Designing an antibody against glucose-1-phosphate adenylyltransferase

The target is glucose-1-phosphate adenylyltransferase from Pentapetalae, possibly a single domain of it: MMPKYMQDTMMLGADYYETDAEVASLLAEGRVPIGIGENTKIKDCIIDKNARIGKNVVIANSAGIQEADRSLEGFYIRSGVTIILKNSVIQDGFVI

The starting antibody Fv, numbered sequentially along each chain, is: VH: EVKLLESGPGLVQPSQTLSLTCTVSGFYDDEYALSWVRQPPGKGLEWIAAILFYGNTKYNSALKSRLSINRDTSKSQVFLKMNSLQTEDTAIYFCTRTSINSLFDYWGPGTMVTVSS VL: DIQMTQSPPSLSASLGDKVTITCQASQDIHPAVAWYQQKPGKAPRQLIRYASTLQLGTPSRFSGSGSGRDFSFSISNVASEDIASYYCLQYYSEATFGAGTKLEIK

This is the structural model for those sequences.
Amino acid sequence: MMPKYMQDTMMLGADYYETDAEVASLLAEGRVPIGIGENTKIKDCIIDKNARIGKNVVIANSAGIQEADRSLEGFYIRSGVTIILKNSVIQDGFVI
Amino acid sequence: EVKLLESGPGLVQPSQTLSLTCTVSGFYDDEYALSWVRQPPGKGLEWIAAILFYGNTKYNSALKSRLSINRDTSKSQVFLKMNSLQTEDTAIYFCTRTSINSLFDYWGPGTMVTVSS
Amino acid sequence: DIQMTQSPPSLSASLGDKVTITCQASQDIHPAVAWYQQKPGKAPRQLIRYASTLQLGTPSRFSGSGSGRDFSFSISNVASEDIASYYCLQYYSEATFGAGTKLEIK
């Protein structure tokens, strides 16, 4: 079981709670539960409500982008901070 | 294998409502943003609508009053409706997918819609 | 609304040429620019994202550059398979394509 890593990051939580049974069902289907998956690394991020971030994701803005409006993809960058929009899904292994 | 396939009426009369369906396979449709992009004959590409994660929607501001986009995850389908059709709405309509860092990464082959009396 | 002014509307090139297509945005949008190739009768294919990052499978003779409002797309060593229309896309706010550039081989 690999730990997740978060640096300088704020999470705004969720509008509702998924039970352990619901999480197990989502994972069995290859879906992404609310929250942050194993071995995901996140830096300088604001995570809005109900975000579903998979396993082995990297959110680091390694390109150092200061401003971007990537709302069709579920995020913004403002002053170098990545803002994951409400209800966004980030699949396992994706890199931002 | 990721696939998207558009279906629609082909020929429609002015003032009627267009209904288009995008059927997808190889991914869960509510975990990706899906968009409609159209192309009039001999002309360029125009993004018209997106349905995002879990029901969020976005529309091209010039067309917004005539559009609605919906999803039926049980059928792996996304639907576009466009009201008050005009001949200028004649185009090939494409369904396309967005993943992180790859806006419009997979496209369907498109479906031709002709608006004519 | 963000407008993308793409030029030229058409290009004629010889095999082996270098060609350049430009897009100017109506405001600062960097890096939210992508470039698409559309062969006749086919759906578009993304070649470049983030103004300059090649998509997997894009030949290295394709390149993109630019910042702020001014973006360029180039094909070095043009080949016959490059006959297509090329479109820029901004996705800073909504998604707006440029008008396109048709590339022909003379």

All structures and outcomes here come from computational predictions of the binding interface, not from measurements.

Problem 1. Heavy Glu31 forms a salt bridge with target Arg31 and a hydrogen bond with Gln91. Heavy Ala33 grazes target Leu72, heavy Phe53 lies against target Glu73, Gly74, Ser88 and Val89, and light Tyr91 rests on target Arg70. What follows from heavy Glu31Asp + Ala33His + Phe53Lys + light Tyr91Arg?

Solution. Predicted binding is greatly reduced, and the start remains the working design. The variant cannot be placed reliably, so contacts offer no explanation. Trading interface rings for positive charges may be costly.

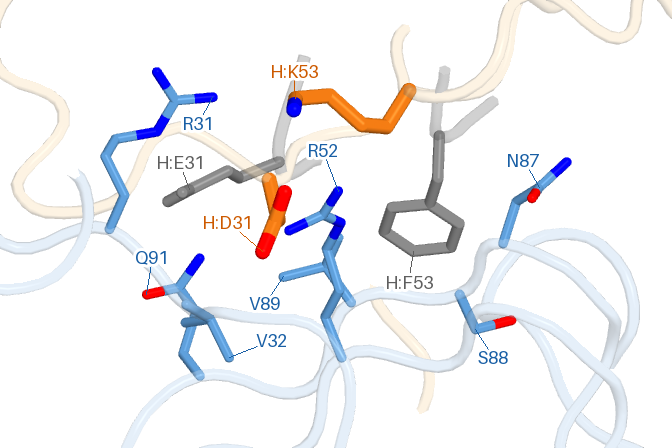
Heavy Glu31Asp + Phe53Lys overlaid on the earlier pose near target Arg31, Val89 and Gln91, with old side chains gray, new ones orange and target residues blue. Only one of the repeated predictions is pictured each time, with dashes for its possible hydrogen bonds; the text goes by what most predictions agree on, which may be fewer bonds.

Problem 2. Heavy Tyr32 touches target Gln91, heavy Tyr54 meets target Arg52 and Asn87, and heavy Asn56 brushes target Lys86. How does heavy Tyr32Lys + Tyr54His + Asn56Thr fare?

Solution. The calculation strongly disfavors it, and it is dropped. Again no trustworthy pose emerges to show which replacement is responsible.

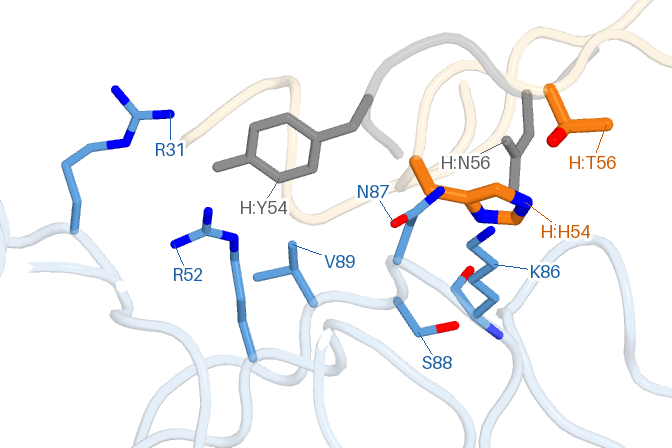
Heavy Tyr54His + Asn56Thr overlaid on the earlier pose near target Arg52, Lys86 and Asn87.

Problem 3. Heavy Ile100 contacts target Glu73, Phe75, Phe94 and Ile96, while heavy Asn101 hydrogen-bonds to target Arg70, Glu73 and Val95. Light His30 has no steady partner, and light Ser93 skims target Asp69. What does heavy Ile100Asn + Asn101Gly + light His30Tyr + Ser93Tyr do?

Solution. Predicted binding is improved, making this the working design. Heavy Asn100 hydrogen-bonds to the backbone of target Glu73, Val89 and Gln91 and still touches Phe94. Heavy Gly101 keeps the backbone bond to target Glu73, and the light replacements add no steady contact. An amide can satisfy backbone groups that isoleucine cannot, which plausibly helps.

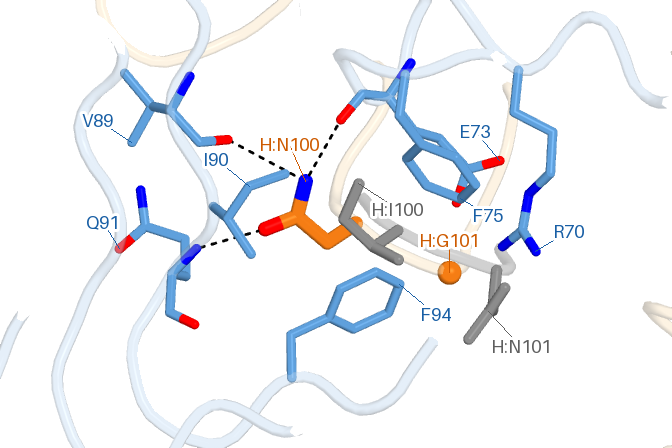
Heavy Ile100Asn + Asn101Gly beside target Glu73, Val89, Gln91 and Phe94.

Problem 4. Heavy Phe53 covers target Gly74, Ser88 and Val89, and heavy Asn100 bonds to the target backbone. What happens with heavy Phe53Lys + Asn100Lys?

Solution. Predicted binding falls sharply, so the pair is discarded. The pose is too uncertain to read, but lysine probably substitutes poorly for a flat ring or a compact amide.

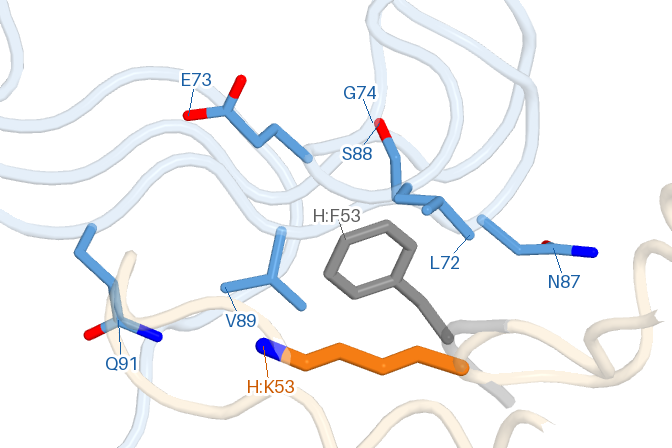
Heavy Phe53Lys near target Gly74, Ser88 and Val89.

Problem 5. Heavy Lys58 pairs with target Asp69 and hydrogen-bonds to Ser71, while heavy Asn100 holds the target backbone. What is the effect of heavy Lys58Gly + Asn100Ile?

Solution. The pair is heavily disfavored by the calculation and set aside. Heavy Gly58 has no steady contact, and heavy Ile100 touches target Glu73, Ile90 and Phe94 without hydrogen bonds. Losing polar anchors at both positions is the likely cost.

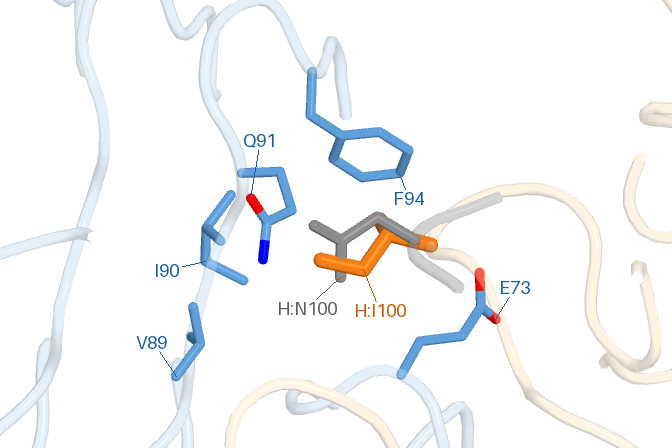
Heavy Asn100Ile beside target Glu73, Ile90 and Phe94.

Problem 6. Heavy Glu31 pairs with target Arg31, heavy Phe53 covers the patch around target Val89, and light Pro31 has no steady partner. How does heavy Glu31Tyr + Phe53Val + light Pro31Val compare?

Solution. Predicted binding is reduced, and the working design stands. Heavy Tyr31 lies against target Arg31, Arg52 and Val89 and bonds to the Val32 backbone, but the salt bridge is gone. Heavy Val53 only grazes target Asn87 and Ser88, apparently too small to cover the patch. Light Val31 adds no contact.

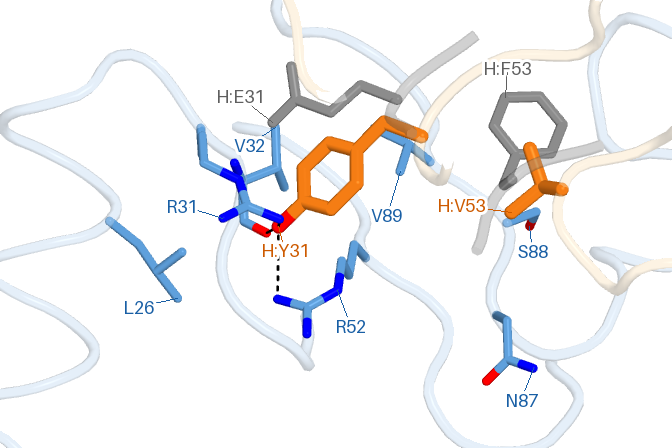
Heavy Glu31Tyr + Phe53Val near target Arg31, Arg52, Ser88 and Val89.

Problem 7. Heavy Glu31 touches target Arg31 and Val89. Light Tyr92 lies on target Glu67 and Ala68 and bonds to the backbone of Glu67 and Asp69. What comes of heavy Glu31Asp + light Tyr92Asn?

Solution. The calculation favors the pair, which is carried forward. Heavy Asp31 keeps the salt bridge to target Arg31, and light Asn92 keeps only the backbone bond to target Asp69. Heavy Ala50 now reaches target Leu72, but with other contacts lost, the gain has no clear explanation.

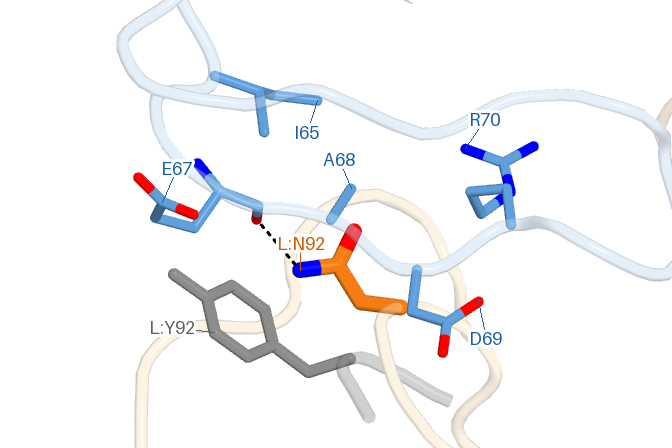
Light Tyr92Asn beside target Glu67, Ala68 and Asp69.

Problem 8. Heavy Tyr28 rests on target Arg31, and heavy Leu103 on target Glu73. Heavy Tyr32 brushes target Gln91, and light Tyr93 skims target Glu67 and Asp69. What about heavy Tyr28Asp + Tyr32Ile + Leu103Tyr + light Tyr93Ile?

Solution. A large loss of binding is predicted, and nothing is kept. With no dependable pose, the cause stays open, though heavy Tyr103 might crowd the interface.

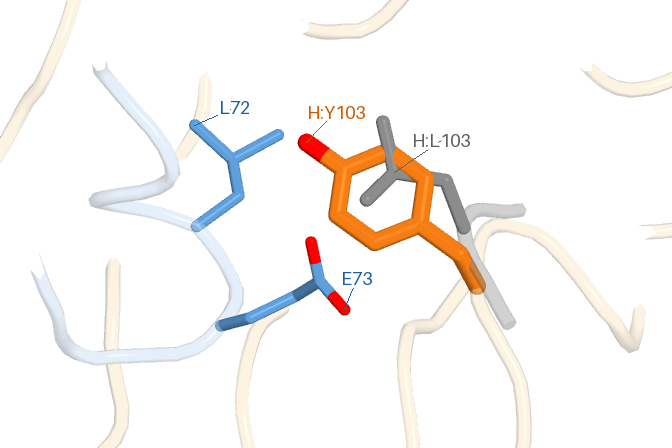
Heavy Leu103Tyr overlaid on the earlier pose near target Leu72 and Glu73.

Problem 9. Heavy Tyr28 contacts target Arg31, and heavy Thr98 target Leu72. Light Tyr50 hydrogen-bonds to target Arg70, and light Tyr91 lies against target Arg70 and Glu73. How does heavy Tyr28Asp + Thr98Lys + light Tyr50Asp + Tyr91Met fare?

Solution. Predicted binding is much reduced, leaving the working design in place. Light Asp50 gains a salt bridge with target Arg70, but heavy Asp28 and light Met91 hardly reach their partners, and heavy Lys98 meets target Glu73 instead of Leu72. The lost packing seems to outweigh the new charge pair.

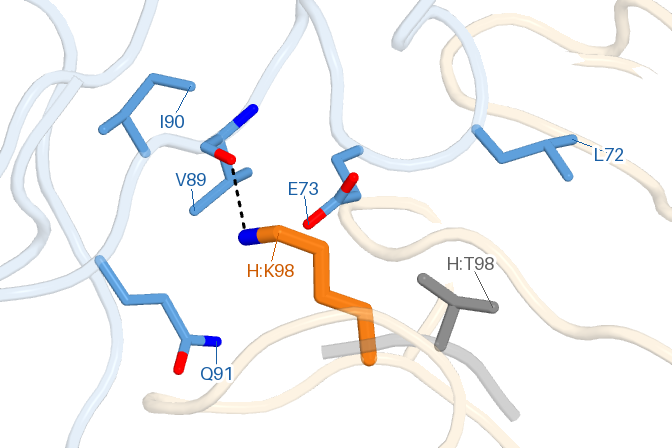
Heavy Thr98Lys near target Leu72 and Glu73.

Problem 10. Heavy Ala33 and Ala50 both touch target Leu72, and heavy Lys58 pairs with target Asp69. What does heavy Ala33Leu + Ala50Trp + Lys58Gln do?

Solution. The calculation strongly disfavors the set, and it is dropped. Heavy Leu33 and Trp50 still touch target Leu72, but the pose shifts, heavy Leu52 loses its contact there, and heavy Gln58 makes no salt bridge. The pocket for that leucine is probably overfilled.

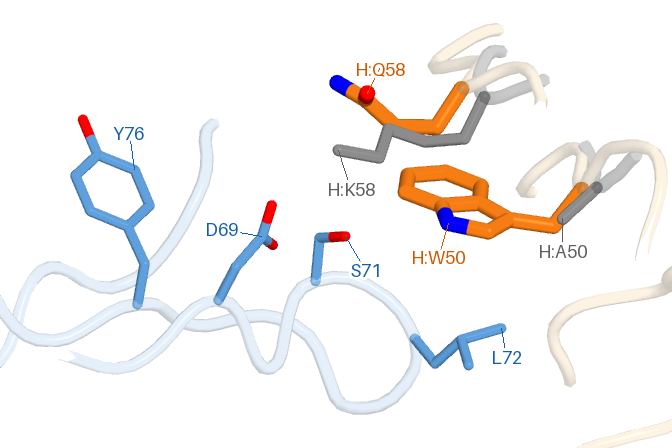
Heavy Ala50Trp + Lys58Gln near target Asp69, Ser71 and Leu72.

Problem 11. Heavy Thr98 touches target Leu72, heavy Ser99 grazes target Glu73, and light Ala32 grazes target Arg70. What follows from heavy Thr98Val + Ser99Arg + light Ala32Val?

Solution. Predicted binding is improved, and all three replacements enter the working design. Heavy Val98 contacts both target Leu72 and Glu73, heavy Arg99 reaches target Gln91, and light Val32 settles against target Arg70. Together they likely fill gaps without crowding.

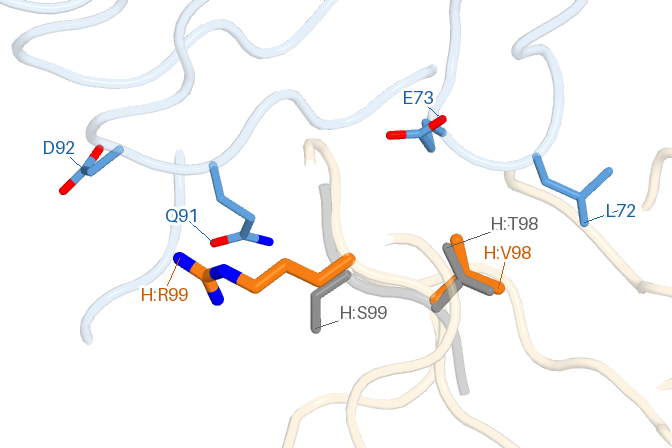
Heavy Thr98Val + Ser99Arg near target Leu72, Glu73 and Gln91.

Problem 12. Heavy Phe53 covers target Asn87, Ser88 and Val89, and heavy Lys58 touches target Leu72 and bonds to Tyr76. Light Tyr91 lies against target Arg70 and Glu73, and light Tyr93 skims target Glu67 to Asp69. How does heavy Phe53Arg + Lys58Tyr + light Tyr91His + Tyr93Asn compare?

Solution. It is disfavored by the calculation and not kept. Light His91 hydrogen-bonds to target Glu73 and heavy Tyr58 touches target Ser71 and Leu72, but heavy Arg53 sits near the like charge of target Arg31. Repulsion and thinner packing around target Leu72 may both contribute.

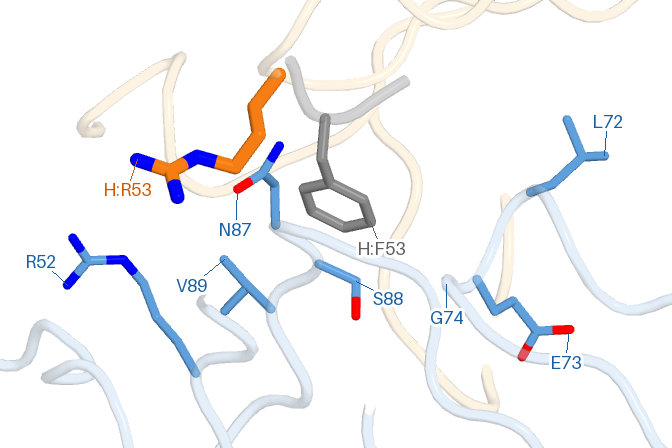
Heavy Phe53Arg near target Arg52, Asn87, Ser88 and Val89.

Problem 13. Heavy Tyr54 touches target Asn87, and light Glu94 has no steady partner. What is the effect of heavy Tyr54Gly + light Glu94Gly?

Solution. Predicted binding is essentially unchanged, so the working design stays. Heavy Gly54 scarcely meets target Asn87, while light Gly94 gains a backbone bond to target Asp69. Either the ring matters little or the effects cancel.

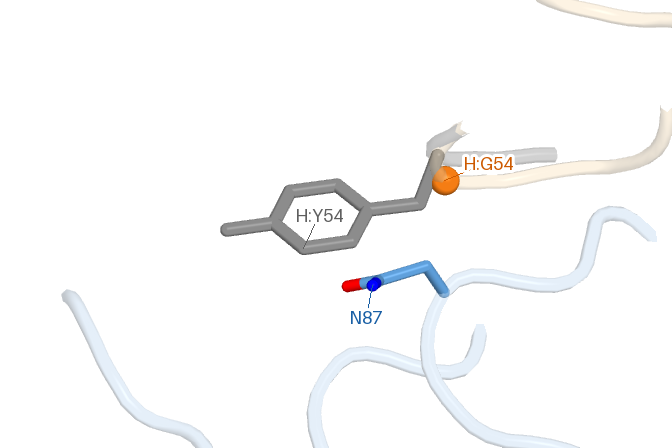
Heavy Tyr54Gly beside target Asn87.

Problem 14. Heavy Tyr28 rests on target Glu29 and Arg31, and light Tyr50 brushes target Arg70 and its neighbors. Light Asn92 touches target Ala68 and bonds to the backbone of Glu67 and Asp69. What comes of heavy Tyr28Phe + light Tyr50Gly + Asn92Asp?

Solution. Predicted binding declines, and the set is discarded. Heavy Phe28 keeps its contacts, light Gly50 has none, and light Asp92 retains only the bond to target Asp69. A carboxylate lacks the amide's hydrogen-bond donor and may suit this acidic stretch poorly.

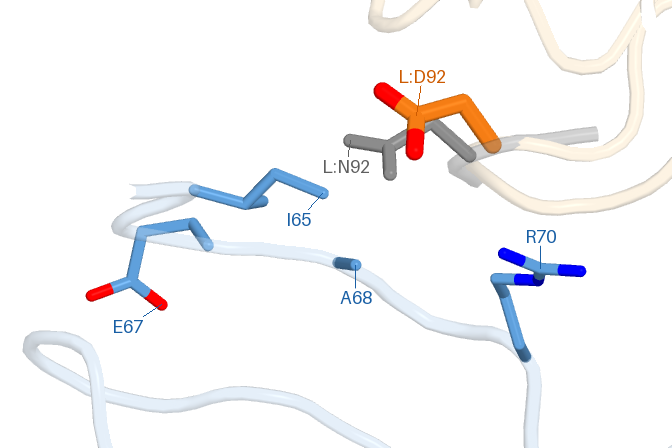
Light Asn92Asp beside target Glu67, Ala68 and Arg70.

Problem 15. Heavy Tyr32 touches target Gln91, and light Tyr91 spans target Arg70 and Glu73. What happens with heavy Tyr32Thr + light Tyr91Arg?

Solution. Predicted binding is greatly reduced, so neither is kept. Heavy Thr32 loses contact. Light Arg91 forms a salt bridge with target Glu73 but also approaches Arg70, suggesting that a neutral ring better suits these oppositely charged neighbors.

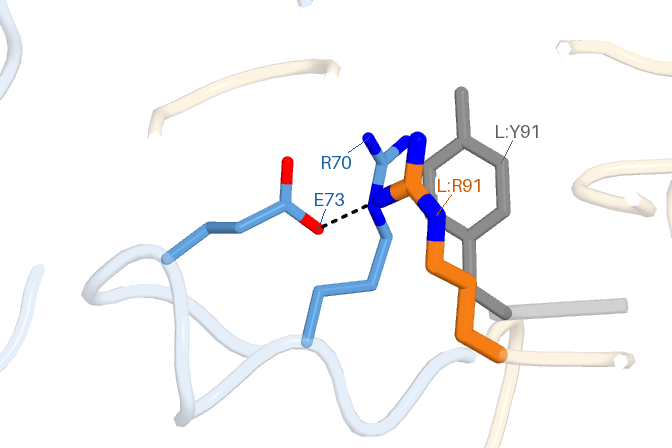
Light Tyr91Arg beside target Arg70 and Glu73.

Problem 16. Heavy Tyr28 touches target Glu29 and Arg31, heavy Asp30 pairs with that arginine, and heavy Gly101 bonds to target Glu73. Light Tyr30 contacts target Ile65 and bonds to the Gln66 backbone. How does heavy Tyr28Val + Asp30Glu + Gly101Leu + light Tyr30Trp fare?

Solution. The calculation disfavors it, and the working design stands. Heavy Glu30 keeps the salt bridge and heavy Leu101 adds contact with target Phe94 and Val95. However, heavy Val28 loses target Glu29, light Trp30 loses the hydrogen bond, and heavy Asn100 releases target Val89. These losses probably outweigh the added surface.

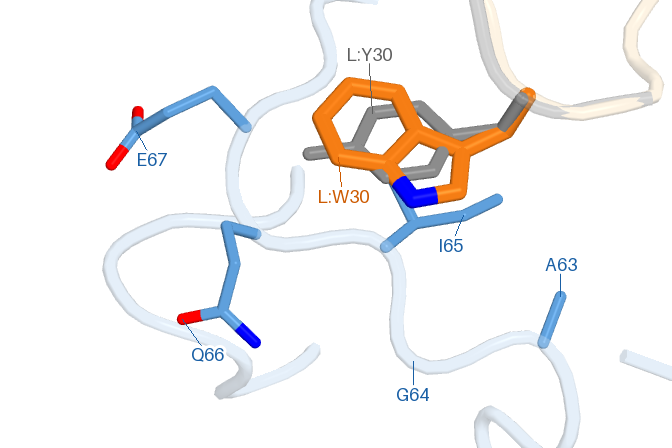
Light Tyr30Trp beside target Ile65 and Gln66.

Problem 17. Heavy Tyr32 touches target Gln91, and heavy Lys58 meets target Leu72 and Tyr76. Heavy Val98 contacts target Leu72 and Glu73, and heavy Gly101 bonds to that glutamate. What does heavy Tyr32His + Lys58Thr + Val98Thr + Gly101Leu do?

Solution. Predicted binding is reduced, and the set is dropped. Heavy His32 and Thr58 make little or no contact, heavy Thr98 keeps only target Leu72, and heavy Leu101 bonds to target Gln91 instead of Glu73. A looser hold on target Leu72 and Glu73 is a plausible cause.

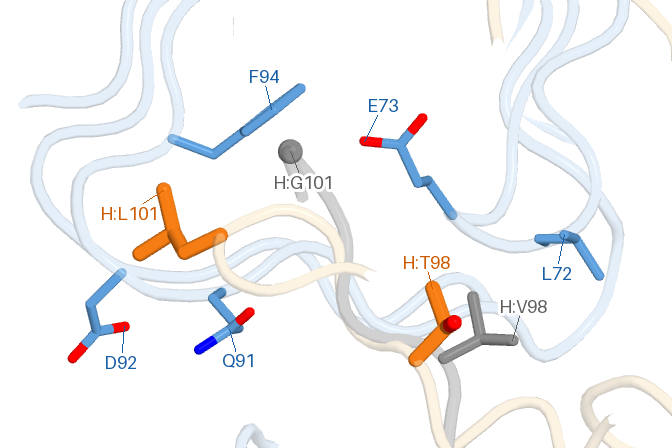
Heavy Gly101Leu + Val98Thr near target Leu72, Glu73 and Gln91, with the old binder overlaid on the new pose.

The best design overall combines rounds 3, 7 and 11. Its interface is confidently modelled, and its predicted binding is far better than that of the start.

Its sequence is: VH: EVKLLESGPGLVQPSQTLSLTCTVSGFYDDDYALSWVRQPPGKGLEWIAAILFYGNTKYNSALKSRLSINRDTSKSQVFLKMNSLQTEDTAIYFCTRVRNGSLFDYWGPGTMVTVSS VL: DIQMTQSPPSLSASLGDKVTITCQASQDIYPVVAWYQQKPGKAPRQLIRYASTLQLGTPSRFSGSGSGRDFSFSISNVASEDIASYYCLQYNYEATFGAGTKLEIK

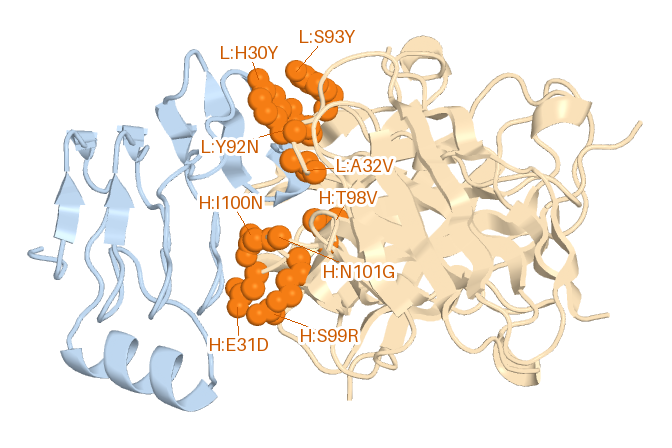
The final complex, with the target pale blue, the binder pale orange and side chains that differ from the start as orange spheres.

For this target, the predictions favor a snug, largely nonpolar pocket around target Leu72 and Glu73, built from heavy Trp47, Ala50, Leu52, Lys58, Val98 and Leu103. They favor a small amide at heavy 100 to bond with the target backbone, followed by glycine, and acidic side chains at heavy 30 and 31 facing target Arg31. Aromatic rings are preferred at heavy 53 over target Val89, at light 91 against target Arg70 and Glu73, and at heavy 28 and 32. Along target Ile65 to Asp69, light Tyr30 and Asn92 supply hydrogen bonds to the backbone.

The predictions disfavor positive charge at heavy 53 or light 91, bulky residues at heavy 33 and 50, and giving up heavy Lys58 or Asn100. Because every replacement is tested alongside others, these preferences remain inferences.